The target is ribosome-associated translation inhibitor RaiA, from Gammaproteobacteria.

Target sequence: MKIKISTRDFELPDYLEEHIENMFSKFDKFKISFTSIDVFMKFEEDHKFMVEIATKSNLGQTDSNGESKELMEGVNEAFSRLERLLIKKKEKPLAHRAEHAKAQKEHLVDEDNDSPLID

Starting antibody Fv, with each chain numbered sequentially: VH: EVQLVQSGAEVKKPGASVKVSCKASGYTVALYATHWVRQAPGQGLEWIGGIHPGFREIYYRRKFQGRVTMTADTSTSTVYMELSSLRSEDTAVYYCARFLQLETSTVRALAYWGQGTLVTVSS VL: DVQVTQSPSSLSASVGDRVTITCRSSQSVLTYLGKDYLSWYLHKPGKAPQLLIYDASNRASGVPDRFSGSGSGTDFTLTISSLQPEDFATYYCLQTRYKPYTFGQGTKVEIK

The predicted pose of the binder on its target:
Amino acid sequence: MKIKISTRDFELPDYLEEHIENMFSKFDKFKISFTSIDVFMKFEEDHKFMVEIATKSNLGQTDSNGESKELMEGVNEAFSRLERLLIKKKEKPLAHRAEHAKAQKEHLVDEDNDSPLID
Amino acid sequence: EVQLVQSGAEVKKPGASVKVSCKASGYTVALYATHWVRQAPGQGLEWIGGIHPGFREIYYRRKFQGRVTMTADTSTSTVYMELSSLRSEDTAVYYCARFLQLETSTVRALAYWGQGTLVTVSS
Amino acid sequence: DVQVTQSPSSLSASVGDRVTITCRSSQSVLTYLGKDYLSWYLHKPGKAPQLLIYDASNRASGVPDRFSGSGSGTDFTLTISSLQPEDFATYYCLQTRYKPYTFGQGTKVEIK
């Protein structure tokens, strides 16, 4: 699995680069076949870091973002959102949910989901 | 353009300390790591350590641990390396350097270098 | 610490010669990003080191195409296809995968 990391207007410190590498190793266990993983990070004029993650896999295109004054927090936010979206896509029955939008009110995992379900 | 300008040559006695400055221009020093490399006469290049001011990431090679301190003054765009308890084998040219930055790629290669600062330790 | 060993330590060559320098790392410098964090430098007395090659095989801006880098993991090669008078210098590889970052011991290329 090859991860493309791009940065703009700052140098990514070593410990965060290693953190990002480790975060994606978790998906080996979920049997998700990624064809591309792109992580983009930028330092903005308002002293915030913006993080965008774009992936393509057997589950389609799945993207997430995060932002924070602290880059680690922005990275973790983007990854947590990505993880949640990928798990929802993997657990969604093709026949059950692909054609119907009403499942928004009944979320898949109560304990682990702080964000609303999107189909 | 990225430029690194170092302080001038220094002559020190054993046991003293030296503080070398590296003034950066053309970029925001707090957003990039500054690395220090030295070369003693007749020897190869040796990485000493580095400081990333904005992320407070600092690393010193073990042989210098306890004798080296790296600091940054972001208001003056200047990074410092102080080496204490100087020995004759610390006689070297000291360089500050920074990694290459490509528009959309992470690179760990030292593309920008200061002119070097000769530190001579003699009795 | 990652040990980086260059070979040879020195060599004598004539203008026009093909020169090959090897660099061996005690640990793989290939990352999960698919990059080898190994770079090559040229160093002349009285001057700062000059970056030649980054990520094992990419030429830095302004570096002539007679310089090329190859290899992956632990074994790397710098090749100068036709040595020029300005190429007589000491060459270093540097690994930047693991701290402390470590240079090879250097290869001095001298006029025969």

All structures and outcomes here come from comparing computed models of the complex, and none is measured.

Could you tell me whether R to K at heavy position 108 loses or gains affinity relative to the starting design?

It gains predicted affinity and becomes the running best. Like arginine, lysine forms salt bridges with target D14 and E17. Elsewhere, heavy F99 and light K99 lose some packing, so the contacts do not explain the gain.

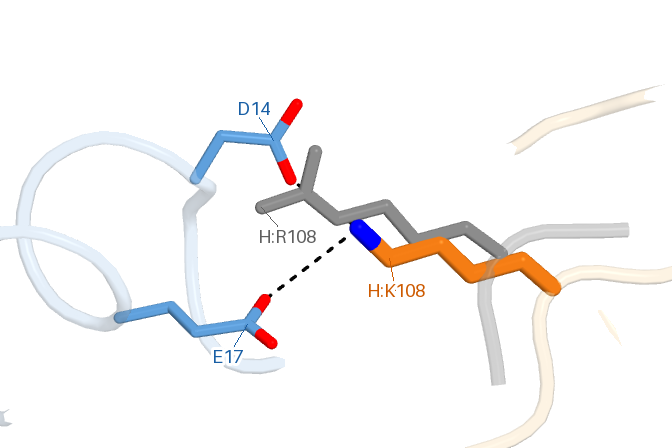
R to K at heavy 108 beside target D14 and E17, with the old side chain gray, the new one orange and target residues blue. Dashes in these pictures mark polar contacts in a single prediction; only those that persist from model to model count as bonds in the text.

With L to Y at heavy 31, Y to R at heavy 59 and Y to M at light 32, does the design bind more tightly than the running best?

No, it is predicted to bind about as tightly, and the changes are dropped. Heavy Y31 keeps leucine's contacts, and neither residue at heavy 59 steadily touches the target. Light M32 still lies against target I3 and E21, adding S25 and a backbone hydrogen bond with I3.

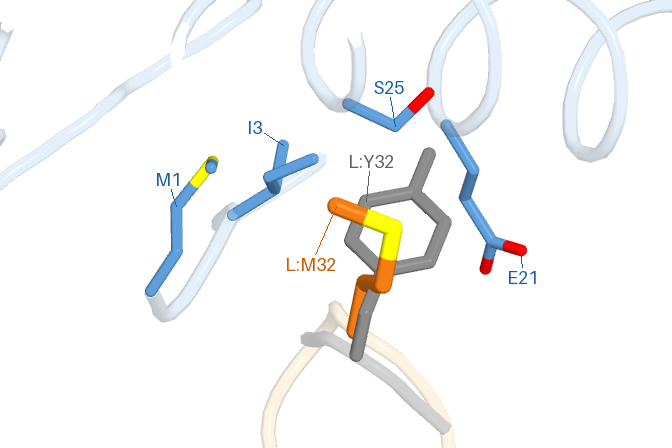
Y to M at light 32, with target M1, I3, E21 and S25.

Would L to Y at heavy 31 with T to I at heavy 106 make binding weaker or stronger?

Much stronger, by prediction, and both changes carry forward. Heavy Y31 again keeps the contacts with target F10, E11 and F43. Where threonine only grazes target I5, heavy I106 packs against it and forms a backbone-to-backbone hydrogen bond. A nonpolar side chain plausibly suits this strand, though neither change is tested alone.

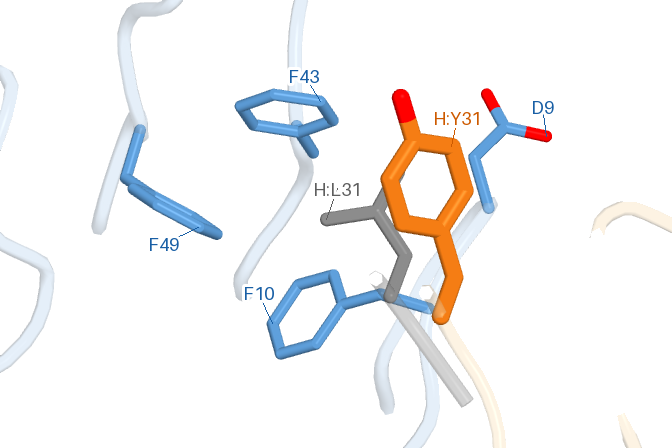
L to Y at heavy 31, with target D9, F10, F43 and F49.

Is binding enhanced by S to Y at heavy 105 with I to A at heavy 106?

No, predicted binding is greatly diminished, and the running best stands. Heavy A106 loses both the packing and the backbone bond with target I5, while heavy Y105, like serine, hardly meets the target. Alanine may be too small to hold the loop against the strand.

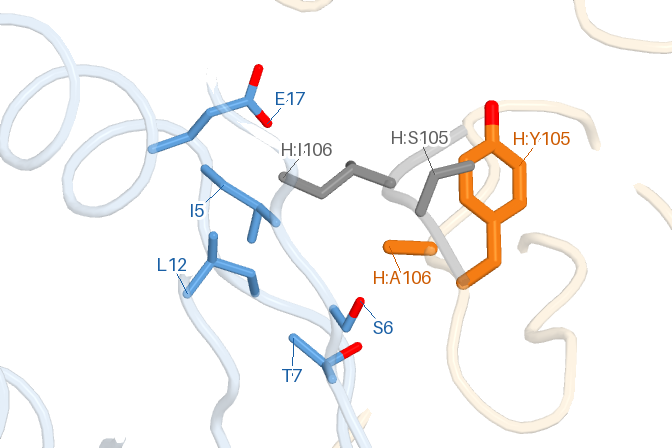
S to Y at heavy 105 and I to A at heavy 106, near target I5, S6 and T7.

What happens to binding with F to I at heavy 55, E to M at heavy 57 and F to W at heavy 99?

It is predicted to fall sharply, and the changes are discarded. In the running best, heavy F55 sits among target F10, P13, Y15, L16, F49 and L71, heavy E57 hydrogen-bonds to the backbone of target D14 and Y15, and heavy F99 touches target E11. The new design cannot be placed reliably, so its contacts are unknown.

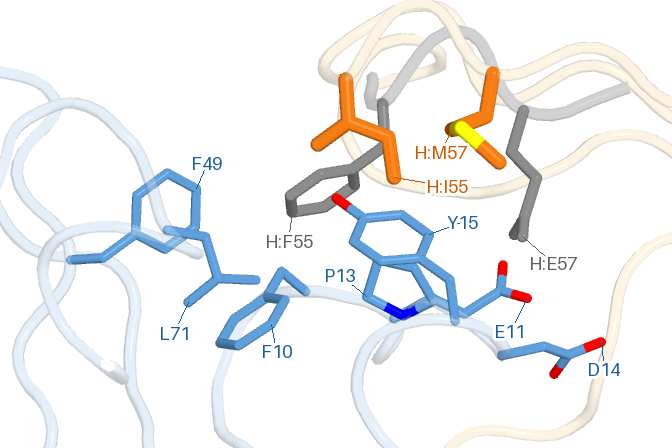
F to I at heavy 55 and E to M at heavy 57, near target F10, P13, D14 and Y15.

Would a design with Y to T at heavy 32, F to L at heavy 55 and Y to W at light 37 outcompete the running best?

No, it is expected to lose by a wide margin. The changes replace the rings that meet target F10 and its neighbors, along with the light tyrosine that hydrogen-bonds to target E17. The modelled arrangement is too uncertain to show which replacement matters.

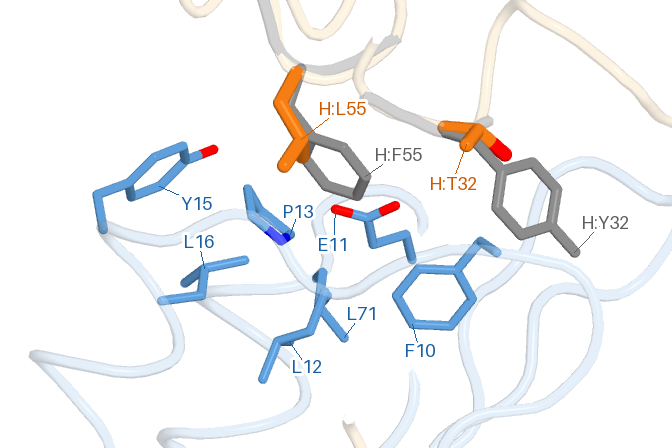
Y to T at heavy 32 and F to L at heavy 55, overlaid on the earlier pose near target F10, E11 and P13.

Could you say whether Q to S at heavy 101 with S to F at heavy 105 loses or gains affinity?

It loses a great deal of predicted affinity and is set aside. Heavy S101 lacks glutamine's hydrogen bond to target T7, probably for want of reach, and heavy F105 only brushes target I5. Heavy I106 also loses its backbone bond to that strand.

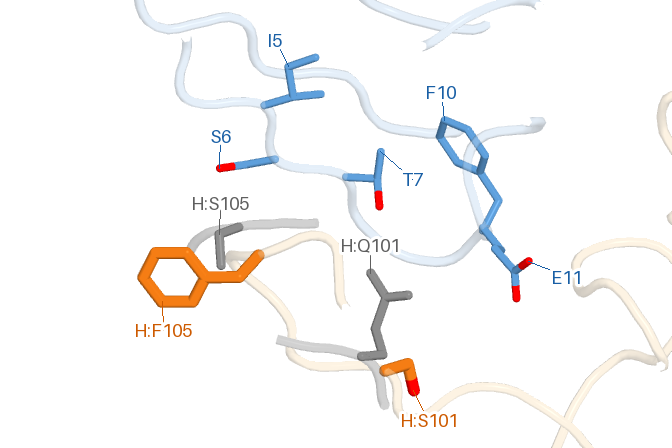
Q to S at heavy 101 and S to F at heavy 105, near target I5, S6 and T7.

With Y to S at heavy 32 and L to G at light 33, does the design bind more tightly than the running best?

No, less tightly in the prediction. Heavy S32 trades the ring's packing against target F10 and E11 for a hydrogen bond to E11. Light G33 has no side chain to cover target I3 and I5 as leucine does. Lost nonpolar contact is a likely cost.

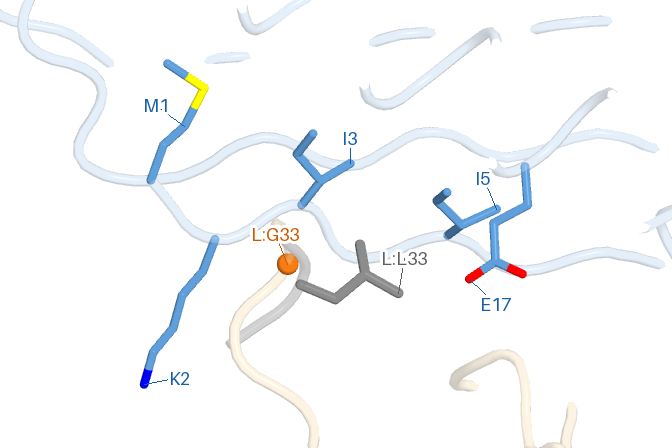
L to G at light 33, with target M1, K2, I3, I5 and E17.

Would Y to N at heavy 31, F to P at heavy 55 and E to M at heavy 57 make binding weaker or stronger?

Far weaker, as computed, so none is kept. Heavy P55 retains only target P13 from the cluster around phenylalanine, and heavy M57 cannot reproduce glutamate's hydrogen bonds. Heavy N31 adds a bond to the backbone of target D9, apparently too little to compensate.

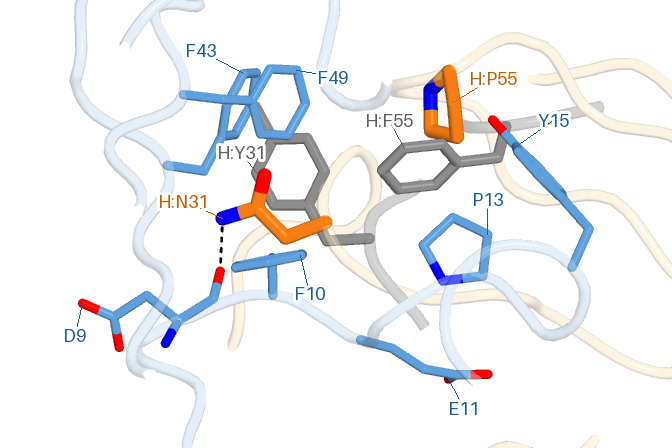
Y to N at heavy 31 and F to P at heavy 55, near target D9, F10, P13 and F43.

Is binding enhanced by Y to N at heavy 31 with I to M at heavy 106?

No, modelled binding is much diminished, and both are dropped. Heavy N31 again bonds to target D9 but now loses F43. Heavy M106 keeps the backbone bond with target I5, yet its side chain moves from I5 to L12 and E17. This suggests that hydrogen bonds do not make up for the lost packing.

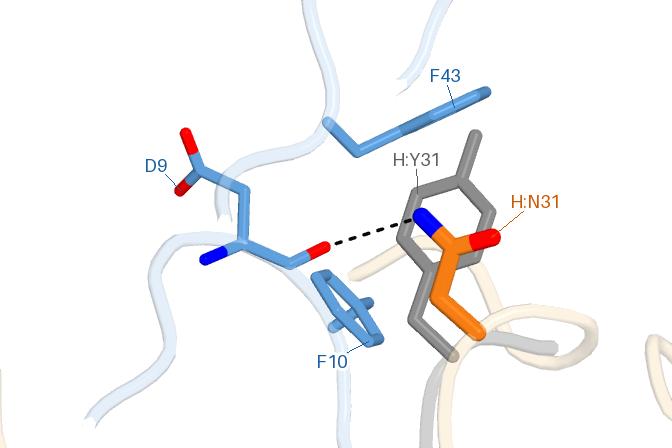
Y to N at heavy 31, with target D9, F10 and F43.

What happens to binding with S to F at heavy 105, K to N at heavy 108 and Y to V at light 101?

It is expected to drop steeply, leaving the running best in place. No dependable structure emerges. Asparagine lacks the charge that pairs heavy K108 with target D14 and E17, and valine lacks the hydroxyl that links light Y101 to target D14, so this acidic patch may be left short of partners.

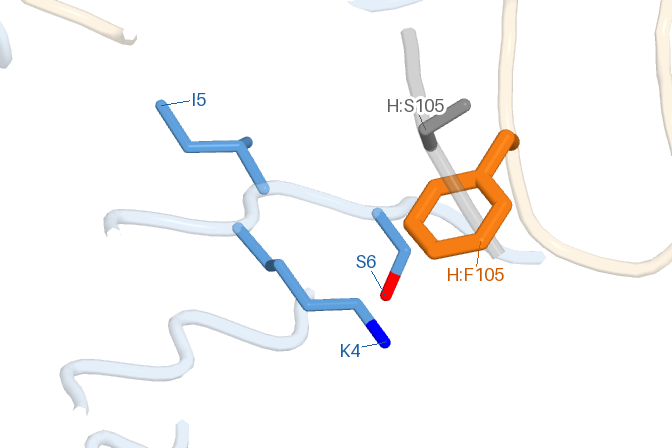
S to F at heavy 105, overlaid on the earlier pose near target K4, I5 and S6.

Would a design with Y to L at heavy 31, Y to F at light 32 and Y to H at light 101 outcompete the running best?

Yes, the prediction says it would, and it becomes the running best. Heavy L31 keeps tyrosine's contacts. Light F32 gives up a hydrogen bond to the backbone of target E17 and rests against that residue instead, still touching I3, I5 and E21. Light H101 loses the hydrogen bond to target D14. Both bonds seem dispensable, but the contacts leave the gain unexplained.

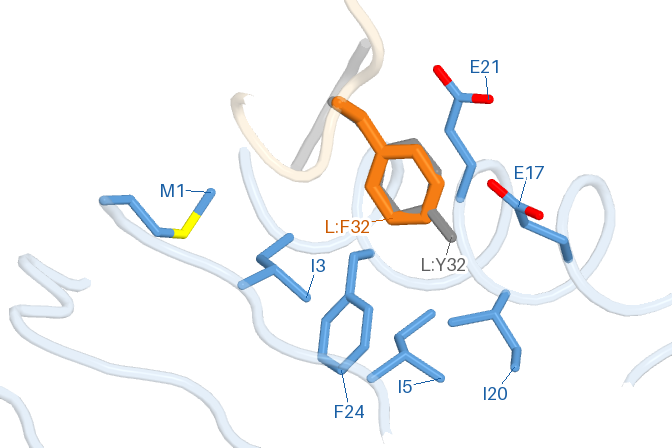
Y to F at light 32, near target I3, I5, E17 and E21.

Could you tell me whether L to I at heavy 31, E to D at heavy 57 and K to M at light 99 together lose or gain affinity?

They lose heavily in predicted affinity and are not kept. Heavy I31 no longer touches target F43, the shorter heavy D57 misses the backbone of target D14 and Y15, and uncharged light M99 forfeits the salt bridge with target D14. Any of these could contribute.

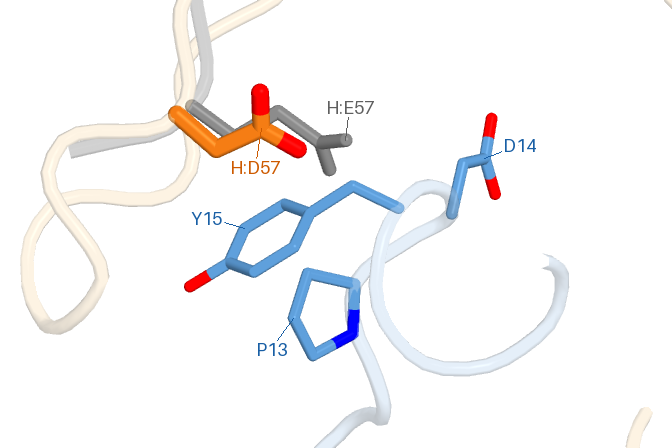
E to D at heavy 57, with target P13, D14 and Y15.

With L to I at heavy 31 and E to R at heavy 57, does the design bind more tightly than the running best?

No, it is modelled as binding less tightly. This time heavy I31 preserves leucine's contacts, while heavy R57 keeps only the packing against target Y15. Although glutamate lies near the like charge of target D14, it may suit this spot because exposed backbone NH groups at the start of a helix favor a hydrogen-bond acceptor.

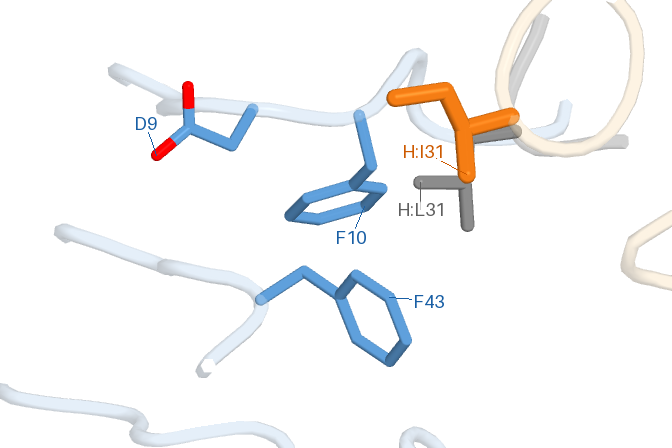
L to I at heavy 31, with target D9, F10 and F43.

Would L to M at heavy 31, I to M at heavy 106 and K to S at heavy 108 make binding weaker or stronger?

Much weaker, according to the prediction, so the running best stays. Heavy M31 keeps the existing contacts, but heavy M106 lets go of target I5 and heavy S108 loses the salt bridges with target D14 and E17. A new salt bridge between heavy E103 and target R8 seems insufficient to offset this.

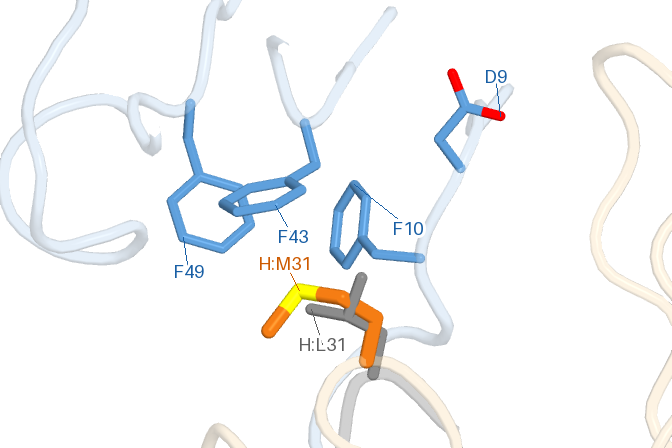
L to M at heavy 31, with target D9, F10, F43 and F49.

Is binding enhanced by Y to F at heavy 32 with T to S at heavy 104?

No, predicted binding is essentially unaltered, and neither change is adopted. Heavy F32 meets target D9, F10 and E11 as tyrosine does, suggesting that the ring matters more than the hydroxyl. Heavy 104 goes from skimming target I5 and S6 to a backbone hydrogen bond with K4, without evident benefit.

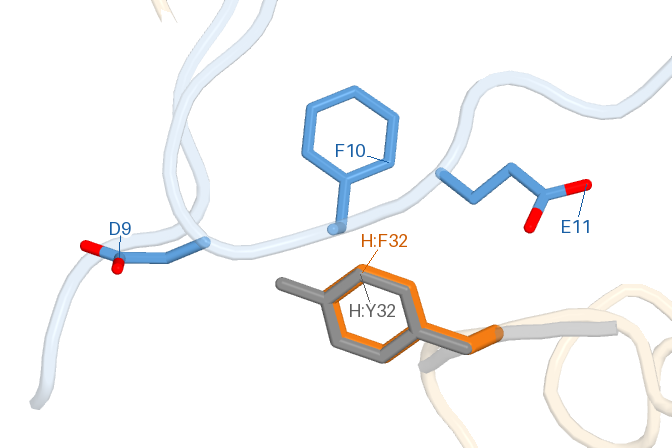
Y to F at heavy 32, with target D9, F10 and E11.

Which design comes out best overall?

It is the one with R to K at heavy 108, T to I at heavy 106, Y to F at light 32 and Y to H at light 101, with heavy 31 back at its original leucine. Its predicted binding is far better than the start's, and its interface is modelled with confidence.

Its sequence: VH: EVQLVQSGAEVKKPGASVKVSCKASGYTVALYATHWVRQAPGQGLEWIGGIHPGFREIYYRRKFQGRVTMTADTSTSTVYMELSSLRSEDTAVYYCARFLQLETSIVKALAYWGQGTLVTVSS VL: DVQVTQSPSSLSASVGDRVTITCRSSQSVLTFLGKDYLSWYLHKPGKAPQLLIYDASNRASGVPDRFSGSGSGTDFTLTISSLQPEDFATYYCLQTRYKPHTFGQGTKVEIK

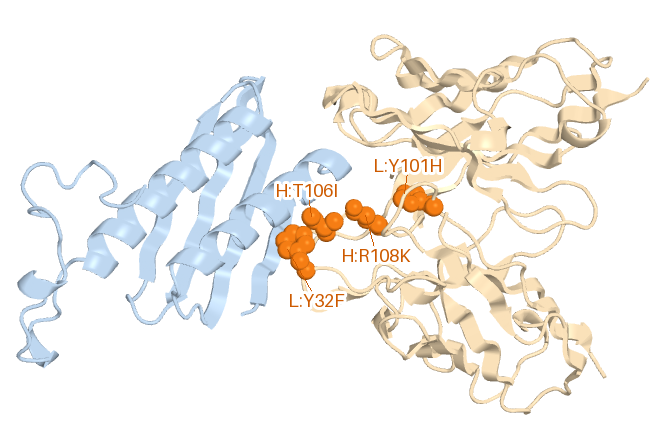
The whole final complex, with the target pale blue, the binder pale orange and side chains that differ from the start as orange spheres.

What does this target want from a binder?

The predictions favor nonpolar cover for two regions. Around target I3 and I5, they favor isoleucine at heavy 106 with its backbone bond, phenylalanine at light 32 and leucine at light 33. Around target F10, they favor phenylalanine at heavy 55, an aromatic ring at heavy 32 and leucine or tyrosine at heavy 31.

For the acidic target D14 and E17, they favor lysine at heavy 108 and light 99, with a hydrogen bond from light Y37. They also favor polar side chains with enough reach: heavy E57 for the backbone of target D14 and Y15, and heavy Q101 for target T7.

The predictions disfavor designs that shrink the main packing residues, remove those positive charges, replace heavy E57 or put a bulky ring at heavy 105. Since most changes come in groups, these preferences for single positions remain inferences.